# Side-chain changes in a nanobody against a RelE/StbE toxin

The target was the RelE/StbE replicon stabilization toxin from Archaeoglobaceae: MKIYLDRDAAKQVKKLKEDERSRILRRIKALEVDPFLGKKLKGRENTYSLRVGKFRAIYEIHADRDEIWVLKIDLRSRVYDRI

The starting binder was a nanobody (VHH): DVQLVESGGGLVQAGGSLRLSCAASGFTFSDAVMYWGRQAPGKGREWVSGIDWDGGETAYASSVKGRFTISRDNAKNTLYLQMNNLKPEDTALYYCVKAIGYWLYLFSDFEDYGYWGQGTQVTVSS

A model of the two together, with the target as the first chain:
Amino acid sequence: MKIYLDRDAAKQVKKLKEDERSRILRRIKALEVDPFLGKKLKGRENTYSLRVGKFRAIYEIHADRDEIWVLKIDLRSRVYDRI
Amino acid sequence: DVQLVESGGGLVQAGGSLRLSCAASGFTFSDAVMYWGRQAPGKGREWVSGIDWDGGETAYASSVKGRFTISRDNAKNTLYLQMNNLKPEDTALYYCVKAIGYWLYLFSDFEDYGYWGQGTQVTVSS
């Protein structure tokens, strides 16, 4: 499957330190071989969460186009300060 | 209908320089990540360089880093590749590419990636 980063994900990857960026991109590349490496998100069609250290990558599988879209990179916060 | 028209190729001696241009239409150029790709005779398509939508970040294949410079003029909908210190191994058909996604580098093979122009030939003689 071909892997694409959406604009939000690309912006967030650009802001990461080099070692964090390399680690995330390597884990995202693994989806090329195993698209179901992440955990499926309930309530959303074909949407998955891939854990990468203190981050998670949210991605969609579009099997009809043979494509994976990484939508965003989130901090895996233990603090519930998100709205 | 994405349209990409490359120009500026030609025959040049080793050590020489060329500047490639790509005129883009049929999409919002300033929203797109753009690549230069190339295909040497008998070889697959190779990613050469990428530039983000506003030109704020660029990326290069290791084989061209320090010799090639990608740039864009969003007011003219034009992508450029300045090629200096050209070598015979740079001989290829050079393509302007509109990325589908928003990352400067590729995760997979370049051959099926994005929307491609017709190419402009660069030939470097020894």
């Amino acid at each position: 499957m071909k892997i694409y980063l959406d604009r939000d994900a690309a912006k967030q990857v650009k802001k990461l330190k080099e070692d964090e960026r390399s680690r995330i991109l390597r884990r995202i590349k693994a989806l090329e071989v195993d698209p179901f490496l992440g955990k499926k998100l309930k309530g959303r069609e074909n949407t998955y969460s891939l854990r990468v250290g203190k981050f998670r990558a949210i991605y969609e599988i579009h099997a009809d186009r043979d494509e994976i879209w990484v939508l965003k990179i989130d901090l895996r916060s233990r603090v519930y300060d998100r709205i | 209908d994405v349209q990409l028209v490359e120009s500026g190729g030609g025959l040049v001696q080793a050590g020489g320089s060329l500047r490639l241009s790509c005129a883009a239409s049929g999409f919002t150029f300033s929203d797109a990540v753009m690549y230069w790709g190339r295909q040497a005779p008998g070889k697959g398509r190779e990613w050469v360089s990428g530039i983000d939508w506003d030109g704020g970040e660029t990326a290069y294949a290791s084989s061209v880093k320090g010799r090639f410079t990608i740039s864009r003029d969003n007011a003219k909908n034009t992508l450029y590749l300045q090629m200096n210190n050209l070598k015979p191994e740079d001989t290829a058909l050079y393509y302007c590419v509109k990325a589908i996604g928003y990352w400067l580098y590729l995760f997979s093979d370049f051959e099926d990636y994005g929307y491609w122009g017709q190419g402009t030939q660069v030939t470097v003689s020894s």

The site had helical and strand regions. The target's helices presented basic Arg7, Lys11, Lys14, Arg21 and Lys29 alongside nonpolar Ala10, Val13 and Leu25. Its strands contributed Lys2 through Leu5, Glu67 and Trp69. Numbering is sequential along each chain and follows no antibody scheme.

All structures were computed, so every effect on binding is a prediction rather than a measurement. Each mutant was built from, and compared with, the best design so far, called the reference.

## Aspartate 31 to glutamine

Changing aspartate 31 to glutamine in CDR1 was expected to reduce affinity greatly. Asp31 had formed a salt bridge with target Arg7, and the mutant could not be placed reliably on the toxin. Glutamine can hydrogen-bond but is neutral, so the lost charge was a likely cause.

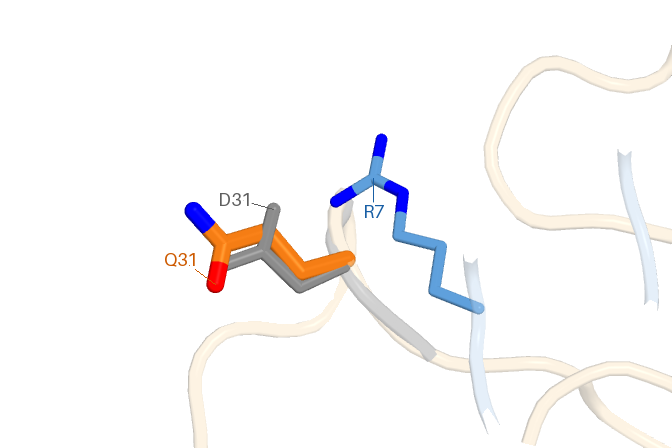
Aspartate 31 (gray) to glutamine (orange), overlaid on the reference pose beside target Arg7 (blue). These views use one predicted model apiece and draw its polar contacts as dashes; some don't hold up in repeat predictions, and the text doesn't count them.

## Aspartate 31 to glycine and isoleucine 100 to phenylalanine

This mutant combined aspartate 31 to glycine with isoleucine 100 to phenylalanine in CDR3, and it underperformed badly in silico. Glycine removed the carboxylate that paired with target Arg7, while phenylalanine added bulk where Ile100 had rested against target Tyr4 and Trp69. No dependable complex emerged, and either change could have been responsible.

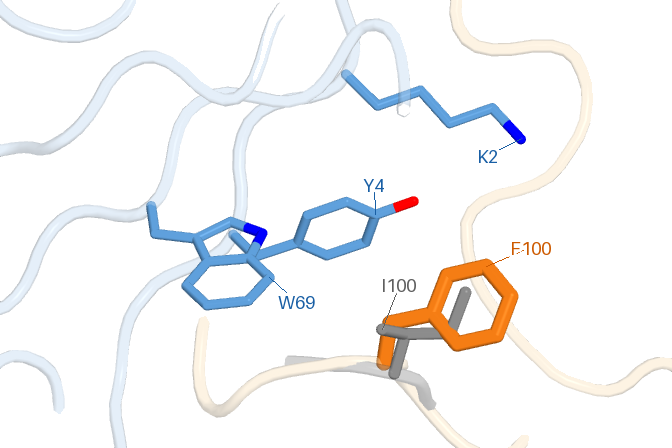
Isoleucine 100 to phenylalanine, with target Lys2, Tyr4 and Trp69.

## Isoleucine 100 to arginine

Changing isoleucine 100 to arginine left predicted binding about the same, and the reference stood. Arginine preserved the packing against target Tyr4 and Trp69 and added a salt bridge to Glu67. It also approached the target's Arg65, whose repulsion may have offset the gain.

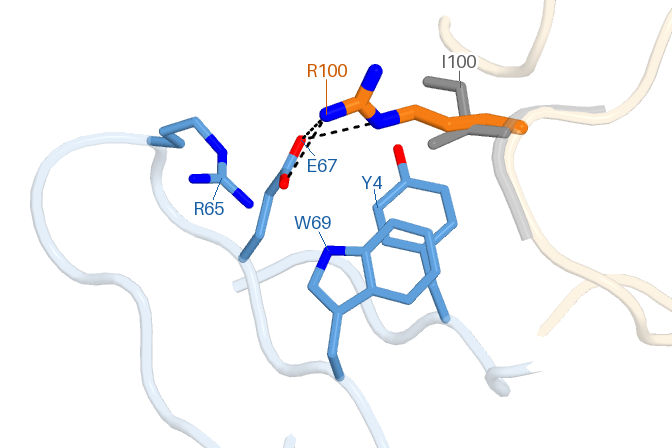
Isoleucine 100 to arginine, among target Tyr4, Arg65, Glu67 and Trp69.

## Aspartate 52 to leucine

With aspartate 52 changed to leucine in CDR2, the nanobody was predicted to bind far more weakly. Asp52 had paired with target Lys14, and the mutant found no convincing binding position. Leucine is similar in size but offers a charged amine no partner, which probably explained the loss.

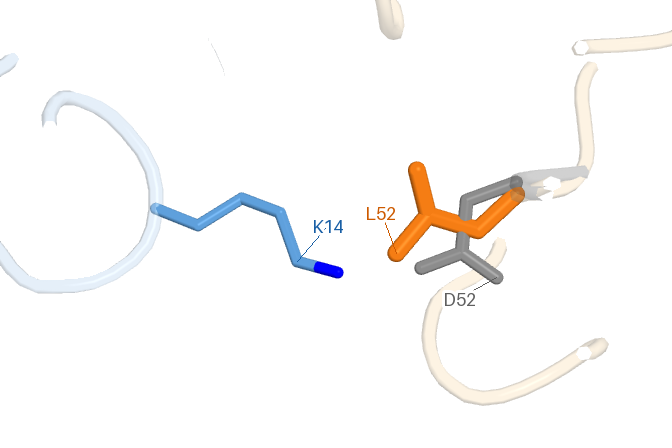
Aspartate 52 to leucine, overlaid on the reference pose near target Lys14.

## Tryptophan 53 to tyrosine

The mutant carrying tryptophan 53 to tyrosine, also in CDR2, was expected to be a weaker binder. Tryptophan had lain against target Arg7 and Lys11, whereas tyrosine only grazed them. Long basic side chains pack well along a broad aromatic face, and the smaller ring apparently offered too little surface.

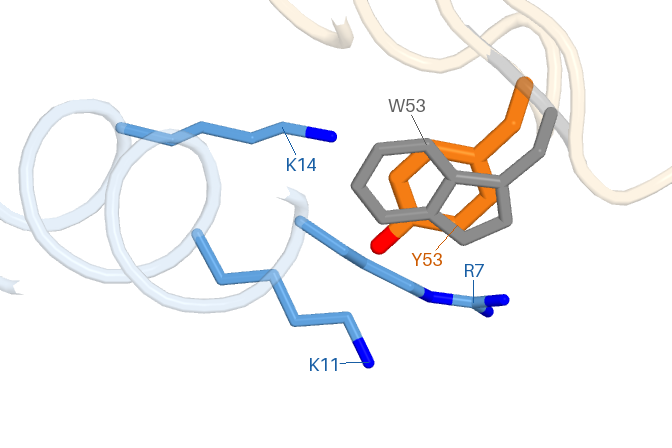
Tryptophan 53 to tyrosine, with target Arg7, Lys11 and Lys14.

## Isoleucine 100 to lysine and phenylalanine 107 to leucine

Two CDR3 changes, isoleucine 100 to lysine and phenylalanine 107 to leucine, were together expected to enhance affinity, and both entered the reference. Lys100 retained the packing against target Tyr4 and Trp69 and formed a salt bridge with Glu67, using both its hydrocarbon stem and its charged tip.

Leu107 still met target Ile3, Leu5 and Lys29, but lacked Phe107's contacts with Leu25 and Ile28 and its backbone hydrogen bond to Lys29. Elsewhere, binder Trp53 lost its packing against target Arg7, and binder Asp109 approached the like-charged target Glu32. The salt bridge was a plausible benefit, but arginine had made it too without a net gain, and neither change was tested alone.

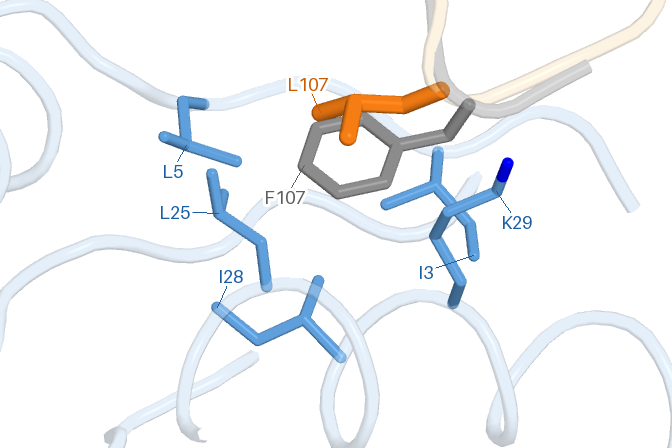
Phenylalanine 107 to leucine, with target Ile3, Leu5, Leu25, Ile28 and Lys29.

## Tyrosine 102 to tryptophan and leucine 106 to aspartate

Pairing tyrosine 102 to tryptophan with leucine 106 to aspartate in CDR3 gave a mutant predicted to bind much more weakly. Tyr102 had shared a backbone hydrogen bond with target Leu5 and packed along Leu5, Asp6 and Arg7, while Leu106 had only brushed target Lys29. The new complex was too uncertain to show whether the larger ring or the added charge did the harm.

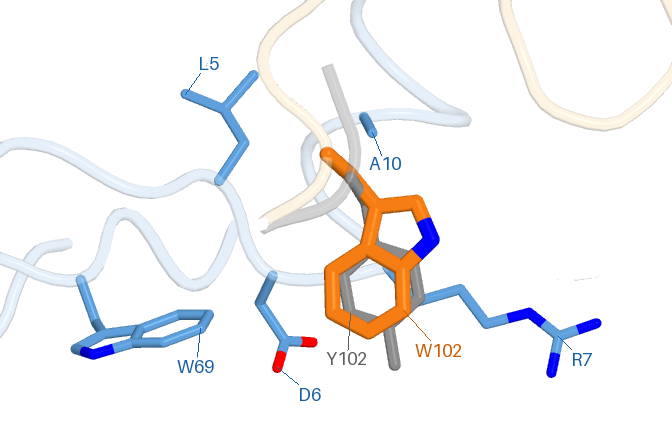
Tyrosine 102 to tryptophan, with target Leu5, Asp6, Arg7, Ala10 and Trp69.

## Glycine 55 to aspartate

Changing glycine 55 to aspartate in CDR2 produced a mutant that outperformed the reference in silico and replaced it. Glycine had made no lasting contact, but aspartate formed a salt bridge with target Lys14, suggesting that this basic patch could use more negative charge.

Other contacts shifted and may have contributed. Binder Glu57 moved its salt bridge from target Arg21 to Lys14, binder Trp53 traded target Ala10 for Arg7, and binder Asp109 gained a backbone hydrogen bond to target Lys2.

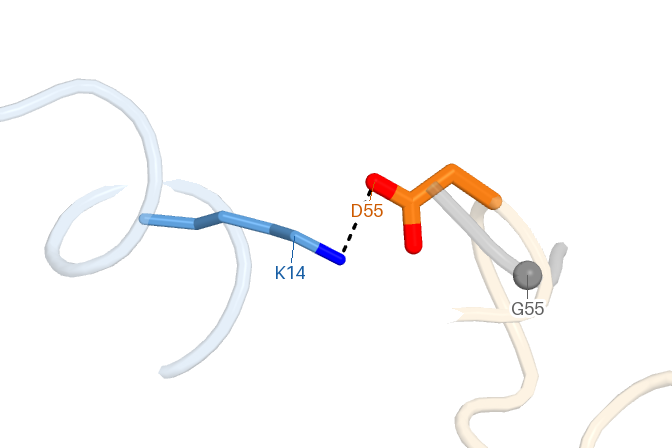
Glycine 55 to aspartate, beside target Lys14.

## Glutamate 57 to glutamine

Changing glutamate 57 to glutamine in CDR2 was expected to leave affinity essentially unaltered, and it was not kept. The salt bridge to target Lys14 dwindled to a glancing contact, but binder Asp54 picked up that lysine. In so acidic a loop, a neighbour could apparently cover for Glu57.

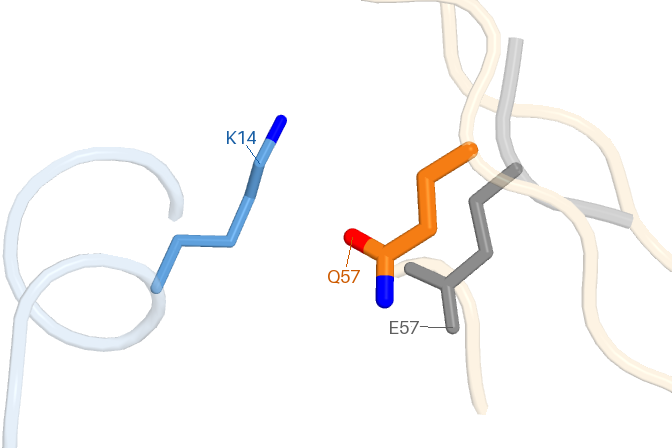
Glutamate 57 to glutamine, beside target Lys14.

## Glycine 101 to tyrosine and serine 108 to glutamate

The CDR3 mutant with glycine 101 to tyrosine and serine 108 to glutamate was expected to be a far weaker binder. Gly101 had lightly touched target Tyr4, Leu5 and Trp69. Ser108 had rested against target Lys2 and hydrogen-bonded to the backbone of Ile3. Both changes added bulk beside the same strand, but without a trustworthy model of the complex, crowding remained a guess.

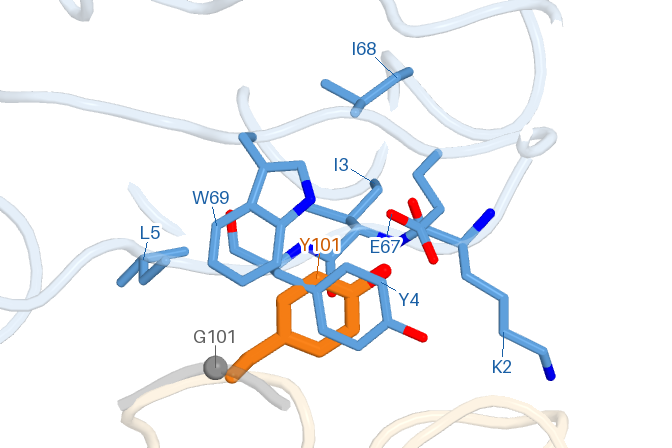
Glycine 101 to tyrosine, overlaid on the reference pose near target Lys2 through Leu5 and Glu67 through Trp69.

## Serine 108 to isoleucine

Changing serine 108 to isoleucine was expected to reduce affinity. Isoleucine had no hydroxyl to offer the backbone of target Ile3, and it only skimmed Ile3, Tyr4 and Glu32. Binder Leu107 also lost target Leu5, and binder Asp109 lost its hydrogen bond to target Lys2. The small polar serine seemed to hold this stretch of CDR3 against the strand.

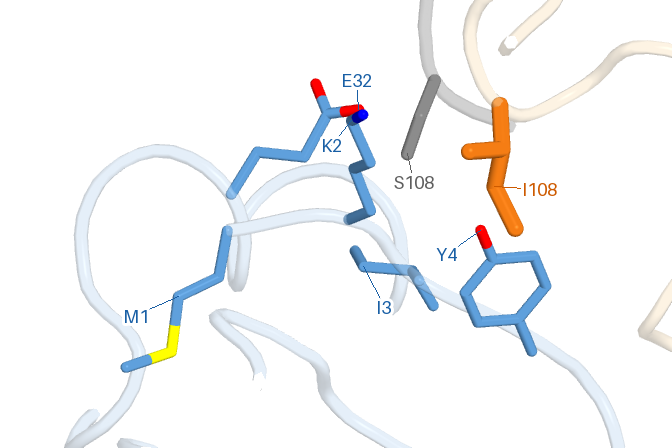
Serine 108 to isoleucine, with target Met1 through Tyr4 and Glu32.

## Tyrosine 102 to glutamate and tyrosine 113 to arginine

With tyrosine 102 changed to glutamate and tyrosine 113 to arginine, the nanobody underperformed severely in silico. These CDR3 rings had covered target Asp6 and Arg7, and target Tyr4, respectively. The mutant had no reliable bound arrangement. Losing aromatic packing was a reasonable explanation, although the two changes could not be separated.

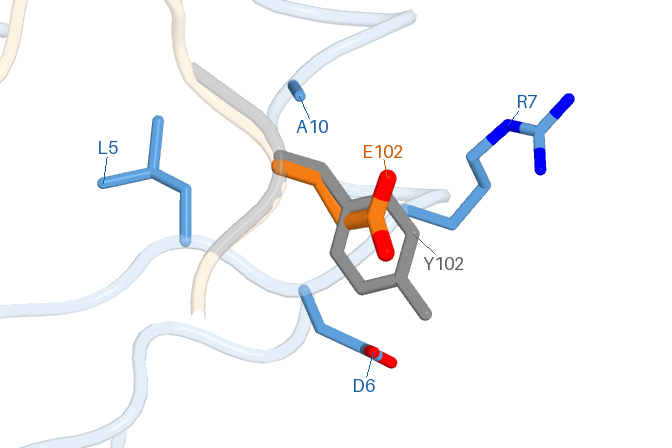
Tyrosine 102 to glutamate, with target Leu5, Asp6, Arg7 and Ala10.

## Tryptophan 103 to methionine

Changing tryptophan 103 to methionine in CDR3 was expected to reduce affinity sharply. The indole had spanned target Leu5, Ala10, Val13, Lys14, Arg21 and Leu25, whereas methionine reached only the leucines. Contacts elsewhere were both gained and lost. Hydrophobic character alone seemed insufficient at a surface that suited a broad, rigid ring.

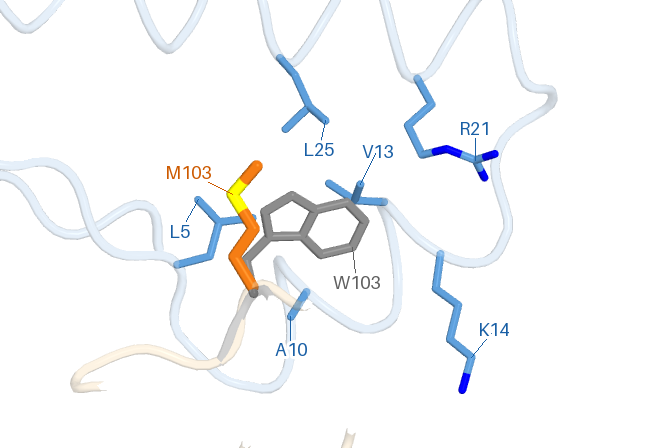
Tryptophan 103 to methionine, among target Leu5, Ala10, Val13, Lys14, Arg21 and Leu25.

## Leucine 106 to proline

The mutant with leucine 106 to proline in CDR3 was predicted to bind more tightly and became the reference. Neither residue contacted the toxin consistently, so direct contacts did not explain the gain. Proline restricts the backbone and may have steadied the loop. In CDR2, Trp53 gained packing against target Ala10, while Asp54 and Glu57 gained salt bridges to target Lys14 and Arg21, respectively.

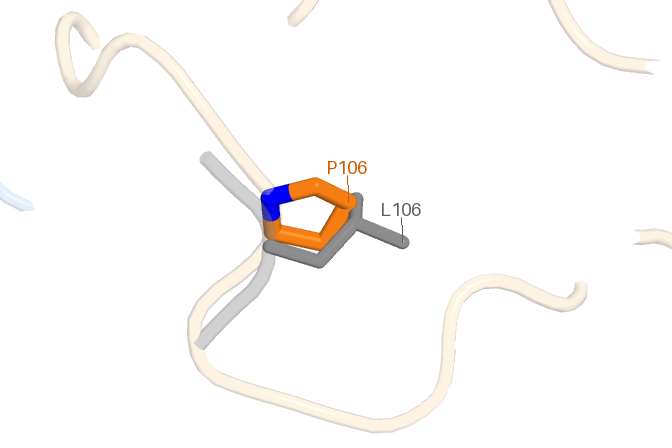
Leucine 106 to proline, with no target residue near enough to be drawn.

## Tyrosine 105 to threonine and serine 108 to aspartate

Together, tyrosine 105 to threonine and serine 108 to aspartate in CDR3 were expected to make a much weaker binder. Position 105 lost a faint contact with target Leu25. Asp108 gave up serine's contacts with target Lys2 and Ile3 for a salt bridge to Lys29, close to the negative Glu32. Binder Glu57 also lost target Arg21, and binder Trp103 lost target Ala10, though both Trp103 and binder Asp112 found new strand contacts. The result fitted a need for serine at 108 without isolating it.

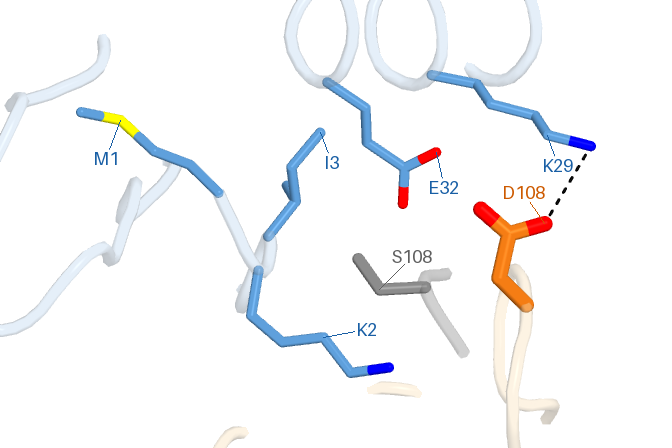
Serine 108 to aspartate, with target Met1, Lys2, Ile3, Lys29 and Glu32.

## Glycine 101 to tyrosine

Made alone, the change of glycine 101 to tyrosine underperformed by a wide margin in silico. Tyrosine packed against target Tyr4, Leu5 and Trp69, which glycine had scarcely reached, yet binder Lys100 lost its own packing against Trp69. The ring may have displaced its neighbour or strained a backbone suited to glycine, since the contacts alone did not explain so large a loss.

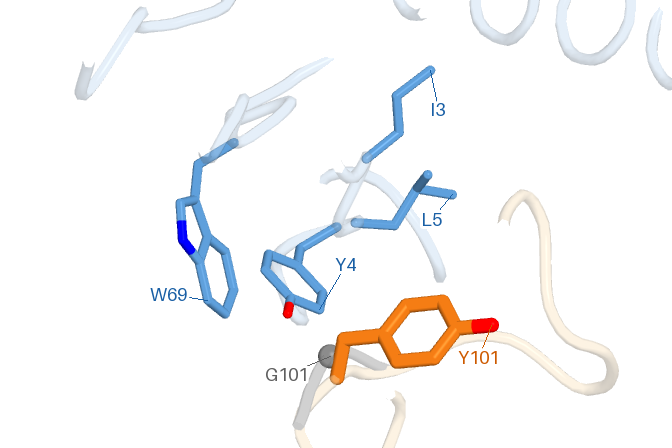
Glycine 101 to tyrosine, with target Ile3, Tyr4, Leu5 and Trp69.

## The final design and what the target wants

The best design was the reference established by the proline change: DVQLVESGGGLVQAGGSLRLSCAASGFTFSDAVMYWGRQAPGKGREWVSGIDWDDGETAYASSVKGRFTISRDNAKNTLYLQMNNLKPEDTALYYCVKAKGYWLYPLSDFEDYGYWGQGTQVTVSS

It carried glycine 55 to aspartate, isoleucine 100 to lysine, leucine 106 to proline and phenylalanine 107 to leucine. Its interface was modelled with confidence, and it was predicted to bind far more tightly than the starting nanobody.

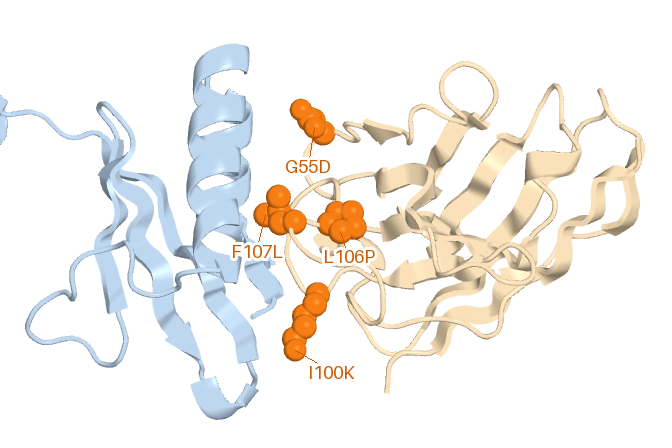
The final complex, with the target pale blue, the binder pale orange and the changed side chains as orange spheres.

The predictions favored acidic binder residues facing the target's basic side chains: Asp31 for Arg7, and Asp52 and Asp55 for Lys14, while binder position 57 tolerated neutral glutamine. They favored broad rings at binder Trp53 and especially Trp103. Tyr102 and Tyr113 also appeared worth keeping, though they were changed only in double mutants.

Along the target's strands, the models preferred a binder with glycine at 101 and a small hydrogen-bonding serine at 108. Lys100 and Leu107 helped as a pair, and Pro106 helped without steady contact. The changes to avoid were removing the charge at 31 or 52, shrinking either interface tryptophan, and adding bulk at 101 or 108.